Editing a minibinder against a bacterial CxxC-x17-CxxC protein

The target is a bacterial CxxC-x17-CxxC domain-containing protein, or possibly one domain of it.

Target sequence: MYNDKTLVCKDCGQEFIFTAREQEFYAEKGFTNEPQRCKTCRDARKGISRGASRQMYDAVCAECGKPCKVPFEPRNDRPVYCSDCFRK

Starting binder, 92 residues: QSKNLKLLKEYKKIAIERDDEEIAEKVAHIIGDIIPDYAMEIFEAYERMKKRYGKKMDVEQFAYYVFELAEDYEDDEEKLEELVKKLKKLLQ

Backbone model:
């Protein structure tokens, strides 16, 4: 049985909650280490590229059909999804 | 630029070339264990992609996503080194 656990963000020093539900998920998947950063700081890290823009390629989303861009060259034999459809 | 960051990018290419759902899951597990901040998000994305592809998940887009999260920790050389060691063992 898990209880909510208060952790301290390594980047900003703010307290954040590692919930009982999250702890159950980590245990189910076999993860042994706890989150080190609050959601705000880990979201701030996402998509940061040091010193360069990455190459983007034109594609068409297989879910919604709209034009989108992806960081890899699309292949004809597999579907590609836009950011919105990929993360939903 | 970090030597381990360059190796991480090479292992991304290797994982994509393998195009193997089981290997992709193991890569995600390694990254989620070493960078636990993203563990839940990574596996939620994995389950979504698995449902969308049906019989066979497209490893390429998932691999770019997961390795991109790991690359965002380029300022943590200790974690990069640990990642590279475990990925080498898996992908050798």
């Amino acid at each position: 049985m898990y209880n909510d656990k208060t952790l301290v963000c390594k980047d900003c020093g703010q307290e954040f909650i590692f919930t009982a539900r999250e702890q159950e998920f980590y245990a189910e998947k076999g993860f042994t280490n706890e989150p080190q950063r609050c959601k705000t700081c880990r979201d701030a890290r996402k998509g940061i590229s040091r010193g360069a823009s990455r190459q983007m390629y034109d594609a068409v989303c297989a879910e919604c059909g709209k034009p989108c861009k992806v960081p890899f060259e699309p292949r004809n034999d597999r579907p590609v999804y836009c950011s919105d459809c990929f993360r939903k | 630029q970090s030597k381990n960051l360059k190796l991480l990018k090479e292992y991304k290419k290797i994982a994509i070339e393998r195009d193997d759902e089981e290997i992709a899951e193991k890569v995600a597990h390694i990254i989620g264990d070493i960078i636990p901040d993203y563990a839940m998000e990574i596996f939620e994305a994995y389950e979504r992609m698995k449902k969308r592809y049906g019989k066979k998940m497209d490893v390429e887009q998932f691999a770019y996503y997961v390795f991109e999260l790991a690359e965002d920790y380029e300022d943590d050389e200790e974690k990069l080194e640990e990642l590279v060691k475990k990925l080498k063992k898996l992908l050798q």

The site is made largely of loops. It includes an aromatic patch around target Phe25 and Phe31, a basic stretch from target Arg37 to Arg54, and another aromatic patch at target Phe72, Tyr81 and Phe86. The binder meets it mainly through helices 3 and 4.

Nothing here is measured: all structures and outcomes are computed. Each step edits the running best, which at first is the starting design. Residues belong to the binder unless assigned to the target.

1. The E47D variant is predicted to bind neither better nor worse than the running best, and is not kept. On helix 3, the shorter aspartate still forms a salt bridge with target Lys29, so either acid appears to reach.

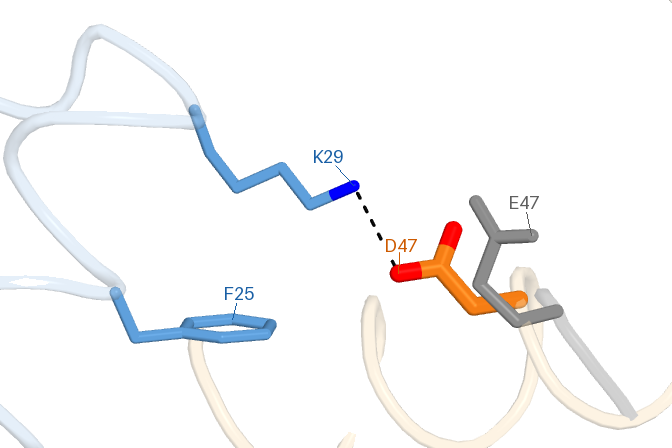
E47D beside target Phe25 and Lys29, with the old side chain gray, the new one orange and target residues blue. Here and below, any dashes link polar atoms that lie close in one sampled model; the text goes by what most predictions agree on, which may be fewer bonds.

2. On this prediction, Y53F would leave binding about the same. Without its hydroxyl, this loop residue loses its hydrogen bond and packing with target Pro79 but still rests against target Tyr81. The lost contacts seem dispensable, though tyrosine stays.

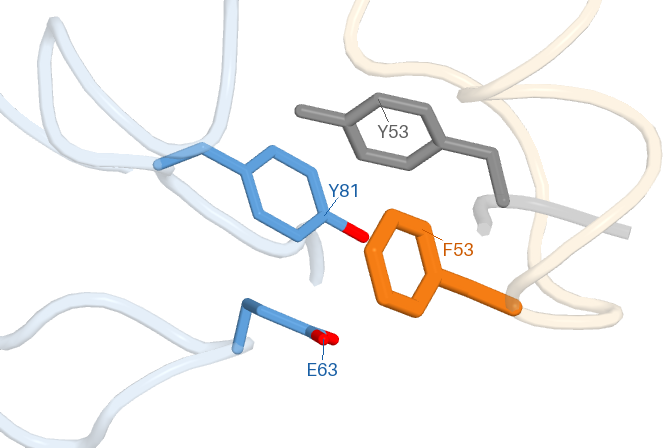
Y53F near target Glu63 and Tyr81, with the old binder laid onto the new pose.

3. Together, H29F and E68D seem to help modelled binding. On helix 2, Phe29 trades histidine's hydrogen bond to the backbone of target Lys29 for packing against target Gly30 and Phe31. On helix 4, Asp68 keeps the salt bridge to target Arg54 and adds a salt bridge and backbone hydrogen bond to target Arg50. Either edit could be responsible, and both are carried forward.

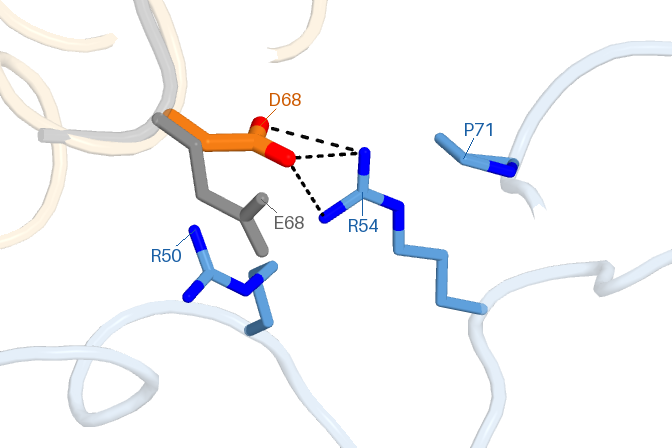
E68D with target Arg50, Arg54 and Pro71.

4. Here P36T lowers predicted binding. Pro36, on helix 3, lies against target Asn33, Glu34 and Pro35. Threonine hydrogen-bonds to the backbone of target Glu34 but packs only against the asparagine. The proline ring probably fits this loop better, and it stays.

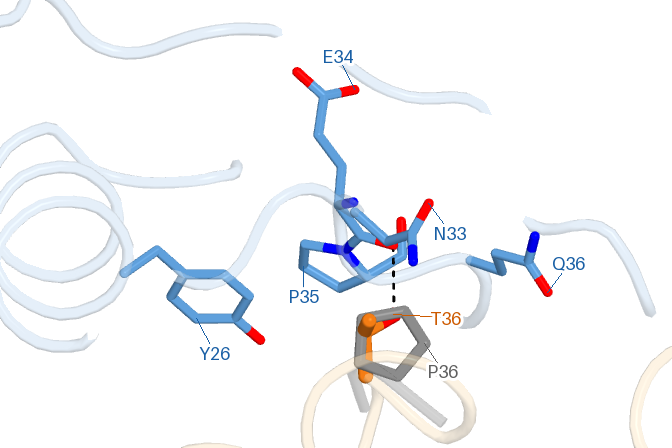
P36T with target Tyr26, Asn33, Glu34 and Pro35.

5. For D58N, computed binding to the target is higher, and the edit is kept. This loop residue gives up its salt bridge with target Arg78, still lies against it, and gains a hydrogen bond to the backbone of target Pro79. An amide can donate to a backbone carbonyl where a carboxylate cannot, which may explain the gain.

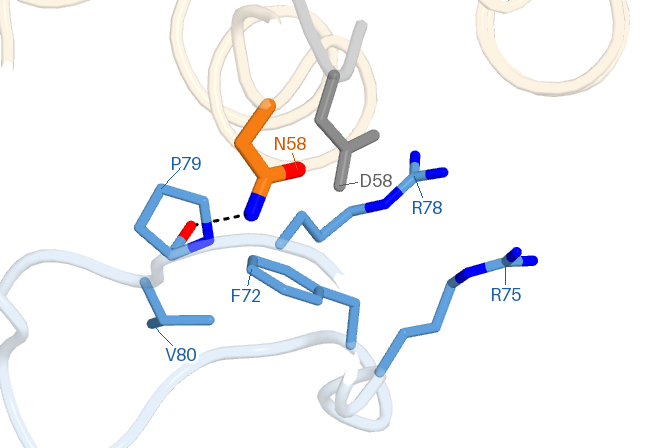
D58N with target Arg78, Pro79 and Val80.

6. By the model's reckoning, the variant with F43M and E82K is a stronger binder than the running best. On helix 3, Met43 keeps contact with target Phe25 and Phe31 but leaves target Lys29, while neighboring Glu44 now reaches target Phe25. Position 82, on helix 5, has no steady target contact before or after. Flexible methionine may fit the rings better, but its effect is not isolated. Both edits go forward.

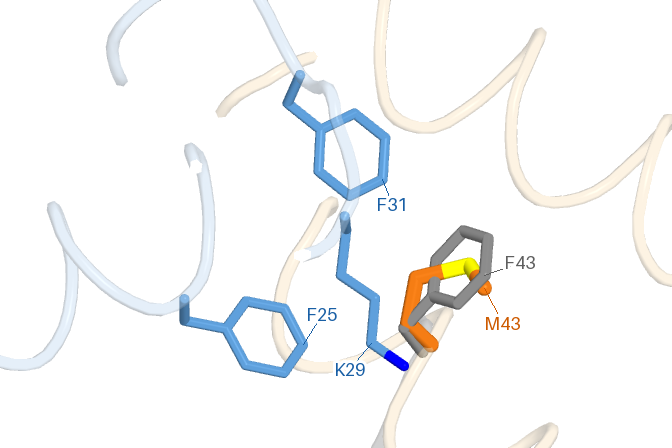
F43M with target Phe25, Lys29 and Phe31.

7. In the model, the F62V variant looks like a worse binder than the running best, and is dropped. Phe62, on helix 4, only grazes target Phe86, whereas valine packs against it, so this contact does not explain the result. Packing lost elsewhere, including that of Ala45 against target Phe86, may reflect a shift of the helices.

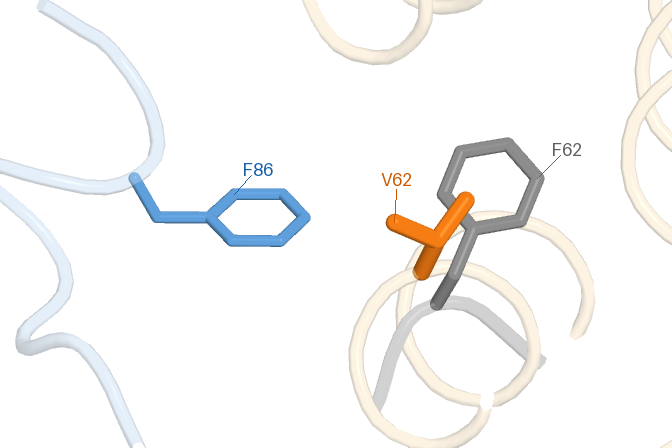
F62V beside target Phe86.

8. On this prediction, D68M with Y73E would make binding weaker. Met68 touches target Arg50, Arg54 and Pro71 but cannot form aspartate's salt bridges. At the end of helix 4, Glu73 replaces tyrosine's packing against target Arg45 with salt bridges to target Arg37 and Arg45. The new charge pairs apparently fail to repay the losses, and neither edit is kept.

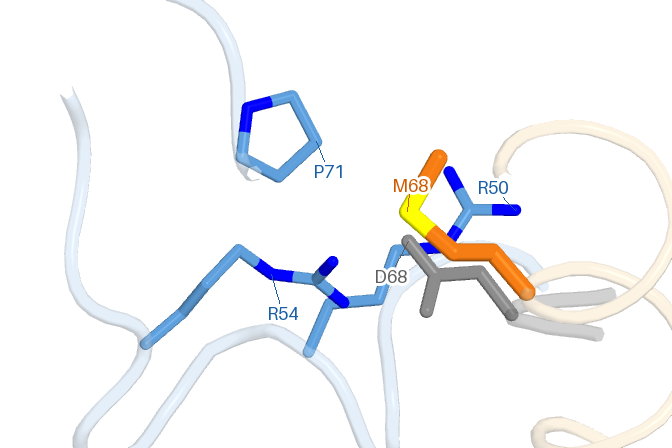
D68M with target Arg50, Arg54 and Pro71.

9. N58D and E71S together seem to hurt predicted binding badly, and are discarded. Asp58 recovers the salt bridge with target Arg78 but loses the hydrogen bond to target Pro79. On helix 4, Ser71 makes a backbone hydrogen bond to target Ser49, which glutamate only brushed, while Asp68 loses its bridge to target Arg50. Undoing step 5 probably accounts for part of the decline.

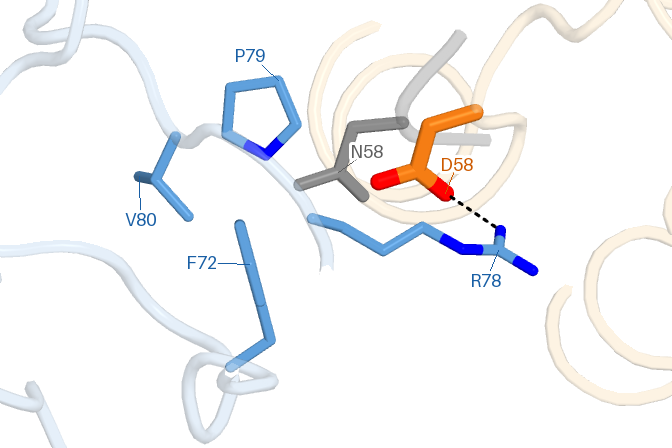
N58D with target Arg78, Pro79 and Val80.

10. Here G32V with E41D sharply lowers computed binding. Val32, on helix 2, presses against target Phe31, which glycine scarcely met, and Asp33 loses contact with that ring. On helix 3, Asp41 loses glutamate's salt bridge to target Lys46. Crowding, shortened reach or both may be the cause, and neither edit is kept.

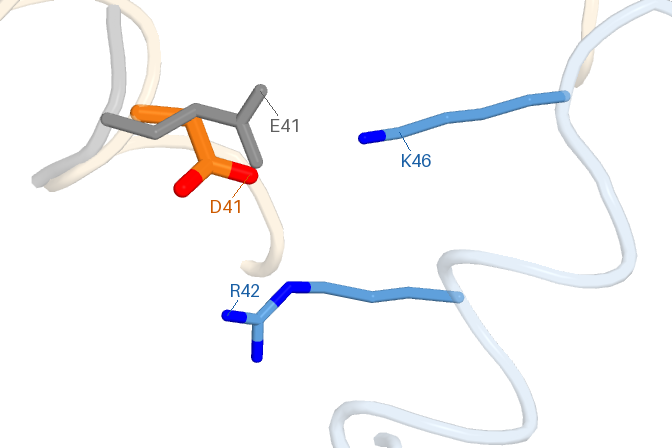
E41D with target Arg42 and Lys46.

11. For E44K, predicted binding is steady, and Glu44 stays. Both side chains lie against target Phe25 from helix 3, suggesting that this contact uses their hydrocarbon portions and depends little on charge.

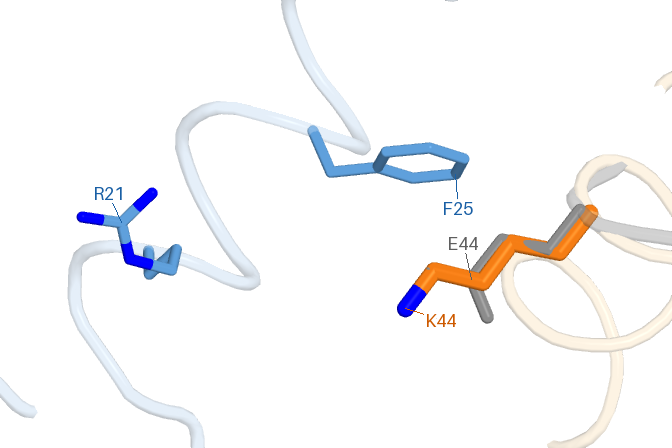
E44K with target Arg21 and Phe25.

12. By the model's reckoning, D33Y with R52Y gives a weaker binder than the running best. Tyr33, on helix 2, preserves aspartate's contacts with target Phe31 and Asn33. In the loop, Tyr52 still meets target Tyr81, but arginine's salt bridge to target Glu63 becomes simple packing. That loss is a plausible cost, although bulk at position 33 could also matter. Both edits are dropped.

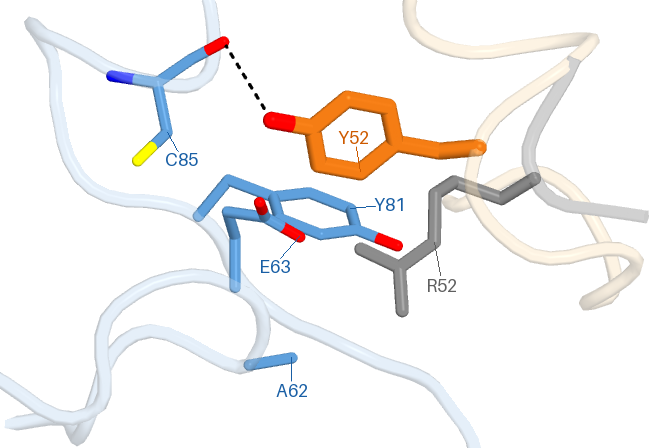
R52Y with target Glu63, Tyr81 and Cys85.

13. The variant with D37P and Y73R looks, in the model, like a far worse binder, and is set aside. Asp37, on helix 3, hydrogen-bonds to the backbone of target Gln36 and Arg37 and pairs with that arginine's charge. Proline contacts only target Arg42. Arg73 keeps tyrosine's contact with target Arg45 and adds target Arg42 and Lys46, but brings positive charge into a basic region. Either change could be costly.

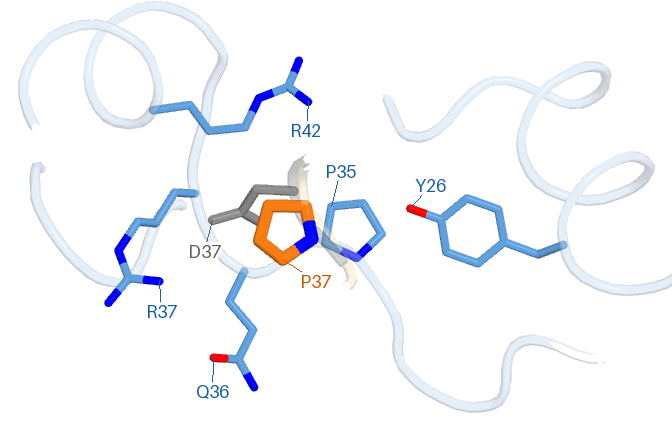
D37P with target Gln36, Arg37 and Arg42.

14. On this prediction, D33E would make little difference to binding. Glutamate keeps the packing against target Phe31 and the backbone hydrogen bond to target Asn33, so a slightly longer acid seems tolerated. The running best is unchanged.

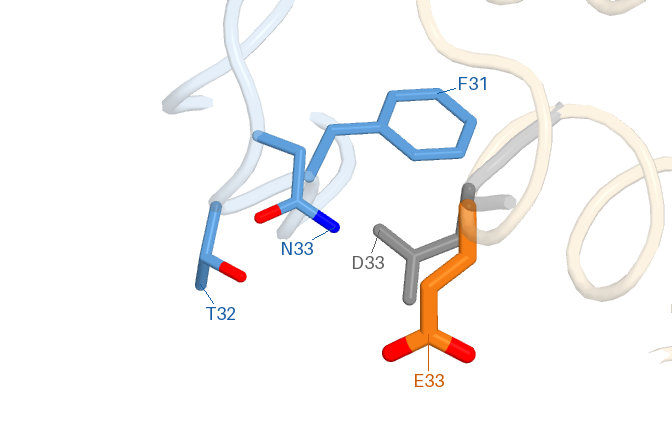
D33E with target Phe31, Thr32 and Asn33.

15. D68E with E71W seems to hurt modelled binding greatly, and the pair is dropped. Glu68 holds the bridge to target Arg54 but loses the bridge and backbone hydrogen bond to target Arg50. Trp71, like glutamate before it, only skims target Ser49. As in step 3, the shorter acid may suit position 68, though tryptophan could share the blame.

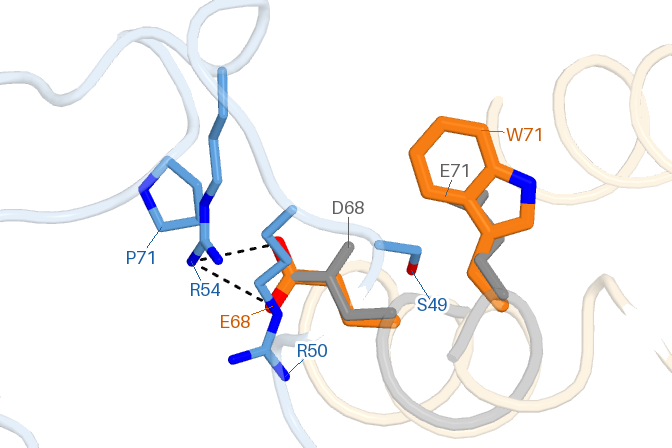
D68E and E71W with target Ser49, Arg50 and Arg54.

16. Here Q61R lowers predicted binding by a large margin. Gln61, on helix 4, nestles among target Phe72, Val80, Tyr81 and Phe86. Arginine keeps the hydrogen bond to the backbone of target Tyr81 but packs only against the phenylalanines. A longer, charged side chain probably fits this largely nonpolar pocket poorly, so Gln61 stays.

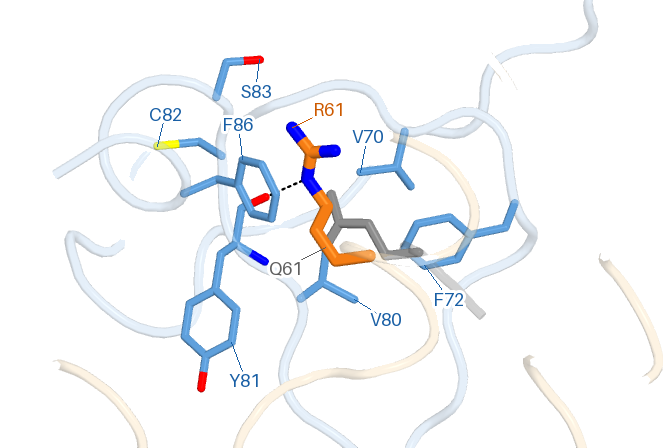
Q61R with target Phe72, Val80, Tyr81 and Phe86.

17. For Y73F, computed binding is higher, and the edit is kept. Tyrosine in the running best rests against target Arg45, while phenylalanine meets both target Arg37 and Arg45. Removing the hydroxyl may let the ring settle more closely against the arginines.

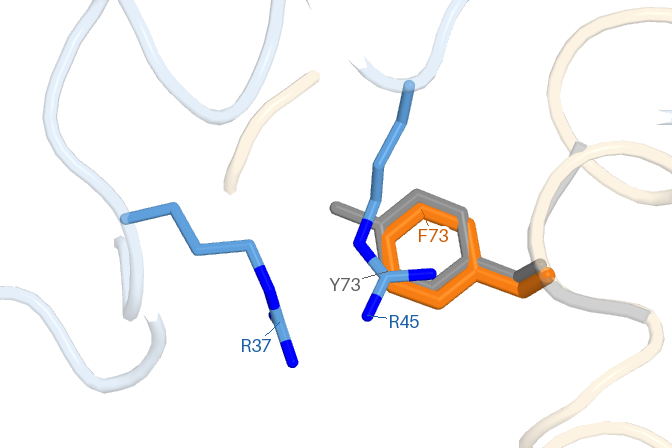
Y73F with target Arg37 and Arg45.

18. By the model's reckoning, F73S with K79S makes a weaker binder than the running best. Ser73 offers a backbone hydrogen bond to target Arg45 in place of the ring's packing. On helix 5, Ser79 loses lysine's hydrogen bond to target Gln36. Removing a positive charge near target Arg37 apparently does not compensate, and neither edit is kept.

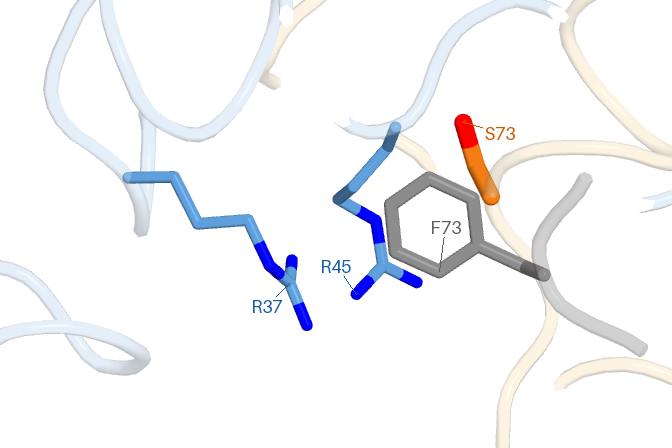
F73S with target Arg37 and Arg45.

19. The E41Y variant is predicted to be a worse binder than the running best. Tyrosine lies along target Arg42 and Lys46 and hydrogen-bonds to target Asp43, but forfeits the salt bridge with that lysine. The charge pair, also lost in step 10, appears to be worth more, and Glu41 stays.

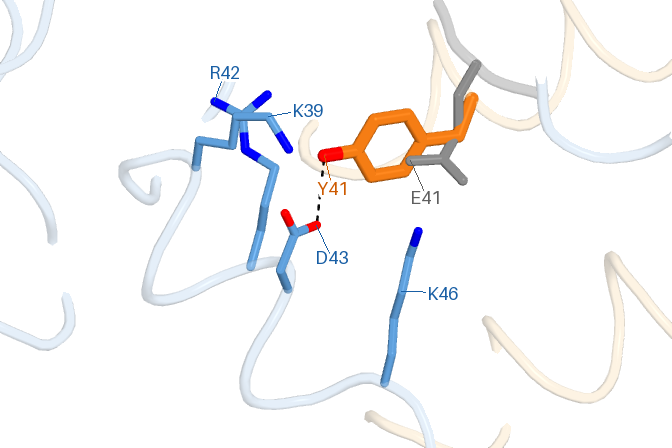
E41Y with target Arg42, Asp43 and Lys46.

The best design overall comes from step 17 and carries H29F, F43M, D58N, E68D, Y73F and E82K. It is predicted to bind far better than the starting design, and its interface is modelled with confidence.

Final sequence: QSKNLKLLKEYKKIAIERDDEEIAEKVAFIIGDIIPDYAMEIMEAYERMKKRYGKKMNVEQFAYYVFDLAEDFEDDEEKLEKLVKKLKKLLQ

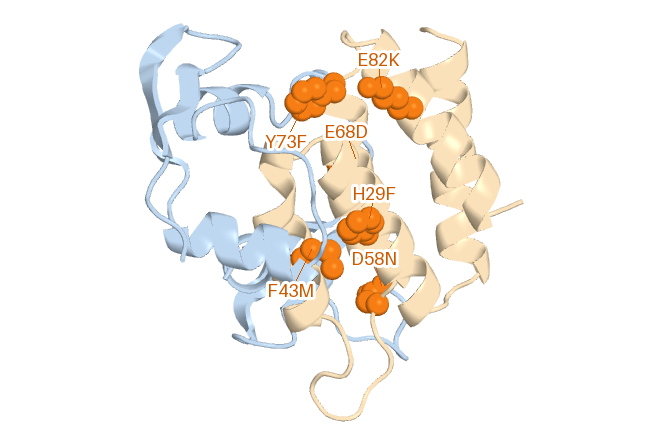
The final complex, with the target pale blue, the binder pale orange and side chains that differ from the start as orange spheres.

Along the target's basic stretch, the predictions favor acids of suitable length: Asp37 for target Arg37, Glu41 for target Lys46, and Asp68 for target Arg50 and Arg54. Much of that evidence comes from paired edits. Charge is not the only way to meet an arginine, since a plain aromatic ring fares best among the residues tried at position 73.

Around target Phe25, Phe31 and the adjoining loop, the predictions favor nonpolar packing from Pro36 and, less certainly, Phe29 and Met43. Near target Pro79 and Tyr81, they favor the neutral amides Asn58 and Gln61, which hydrogen-bond to the target's backbone. Positions 33, 47 and 53 tolerate conservative changes, and position 44 a reversal of charge.

The predictions argue against arginine at position 61, valine at 62, threonine at 36, and giving up the salt bridges at 37, 41 or 68 for packing alone.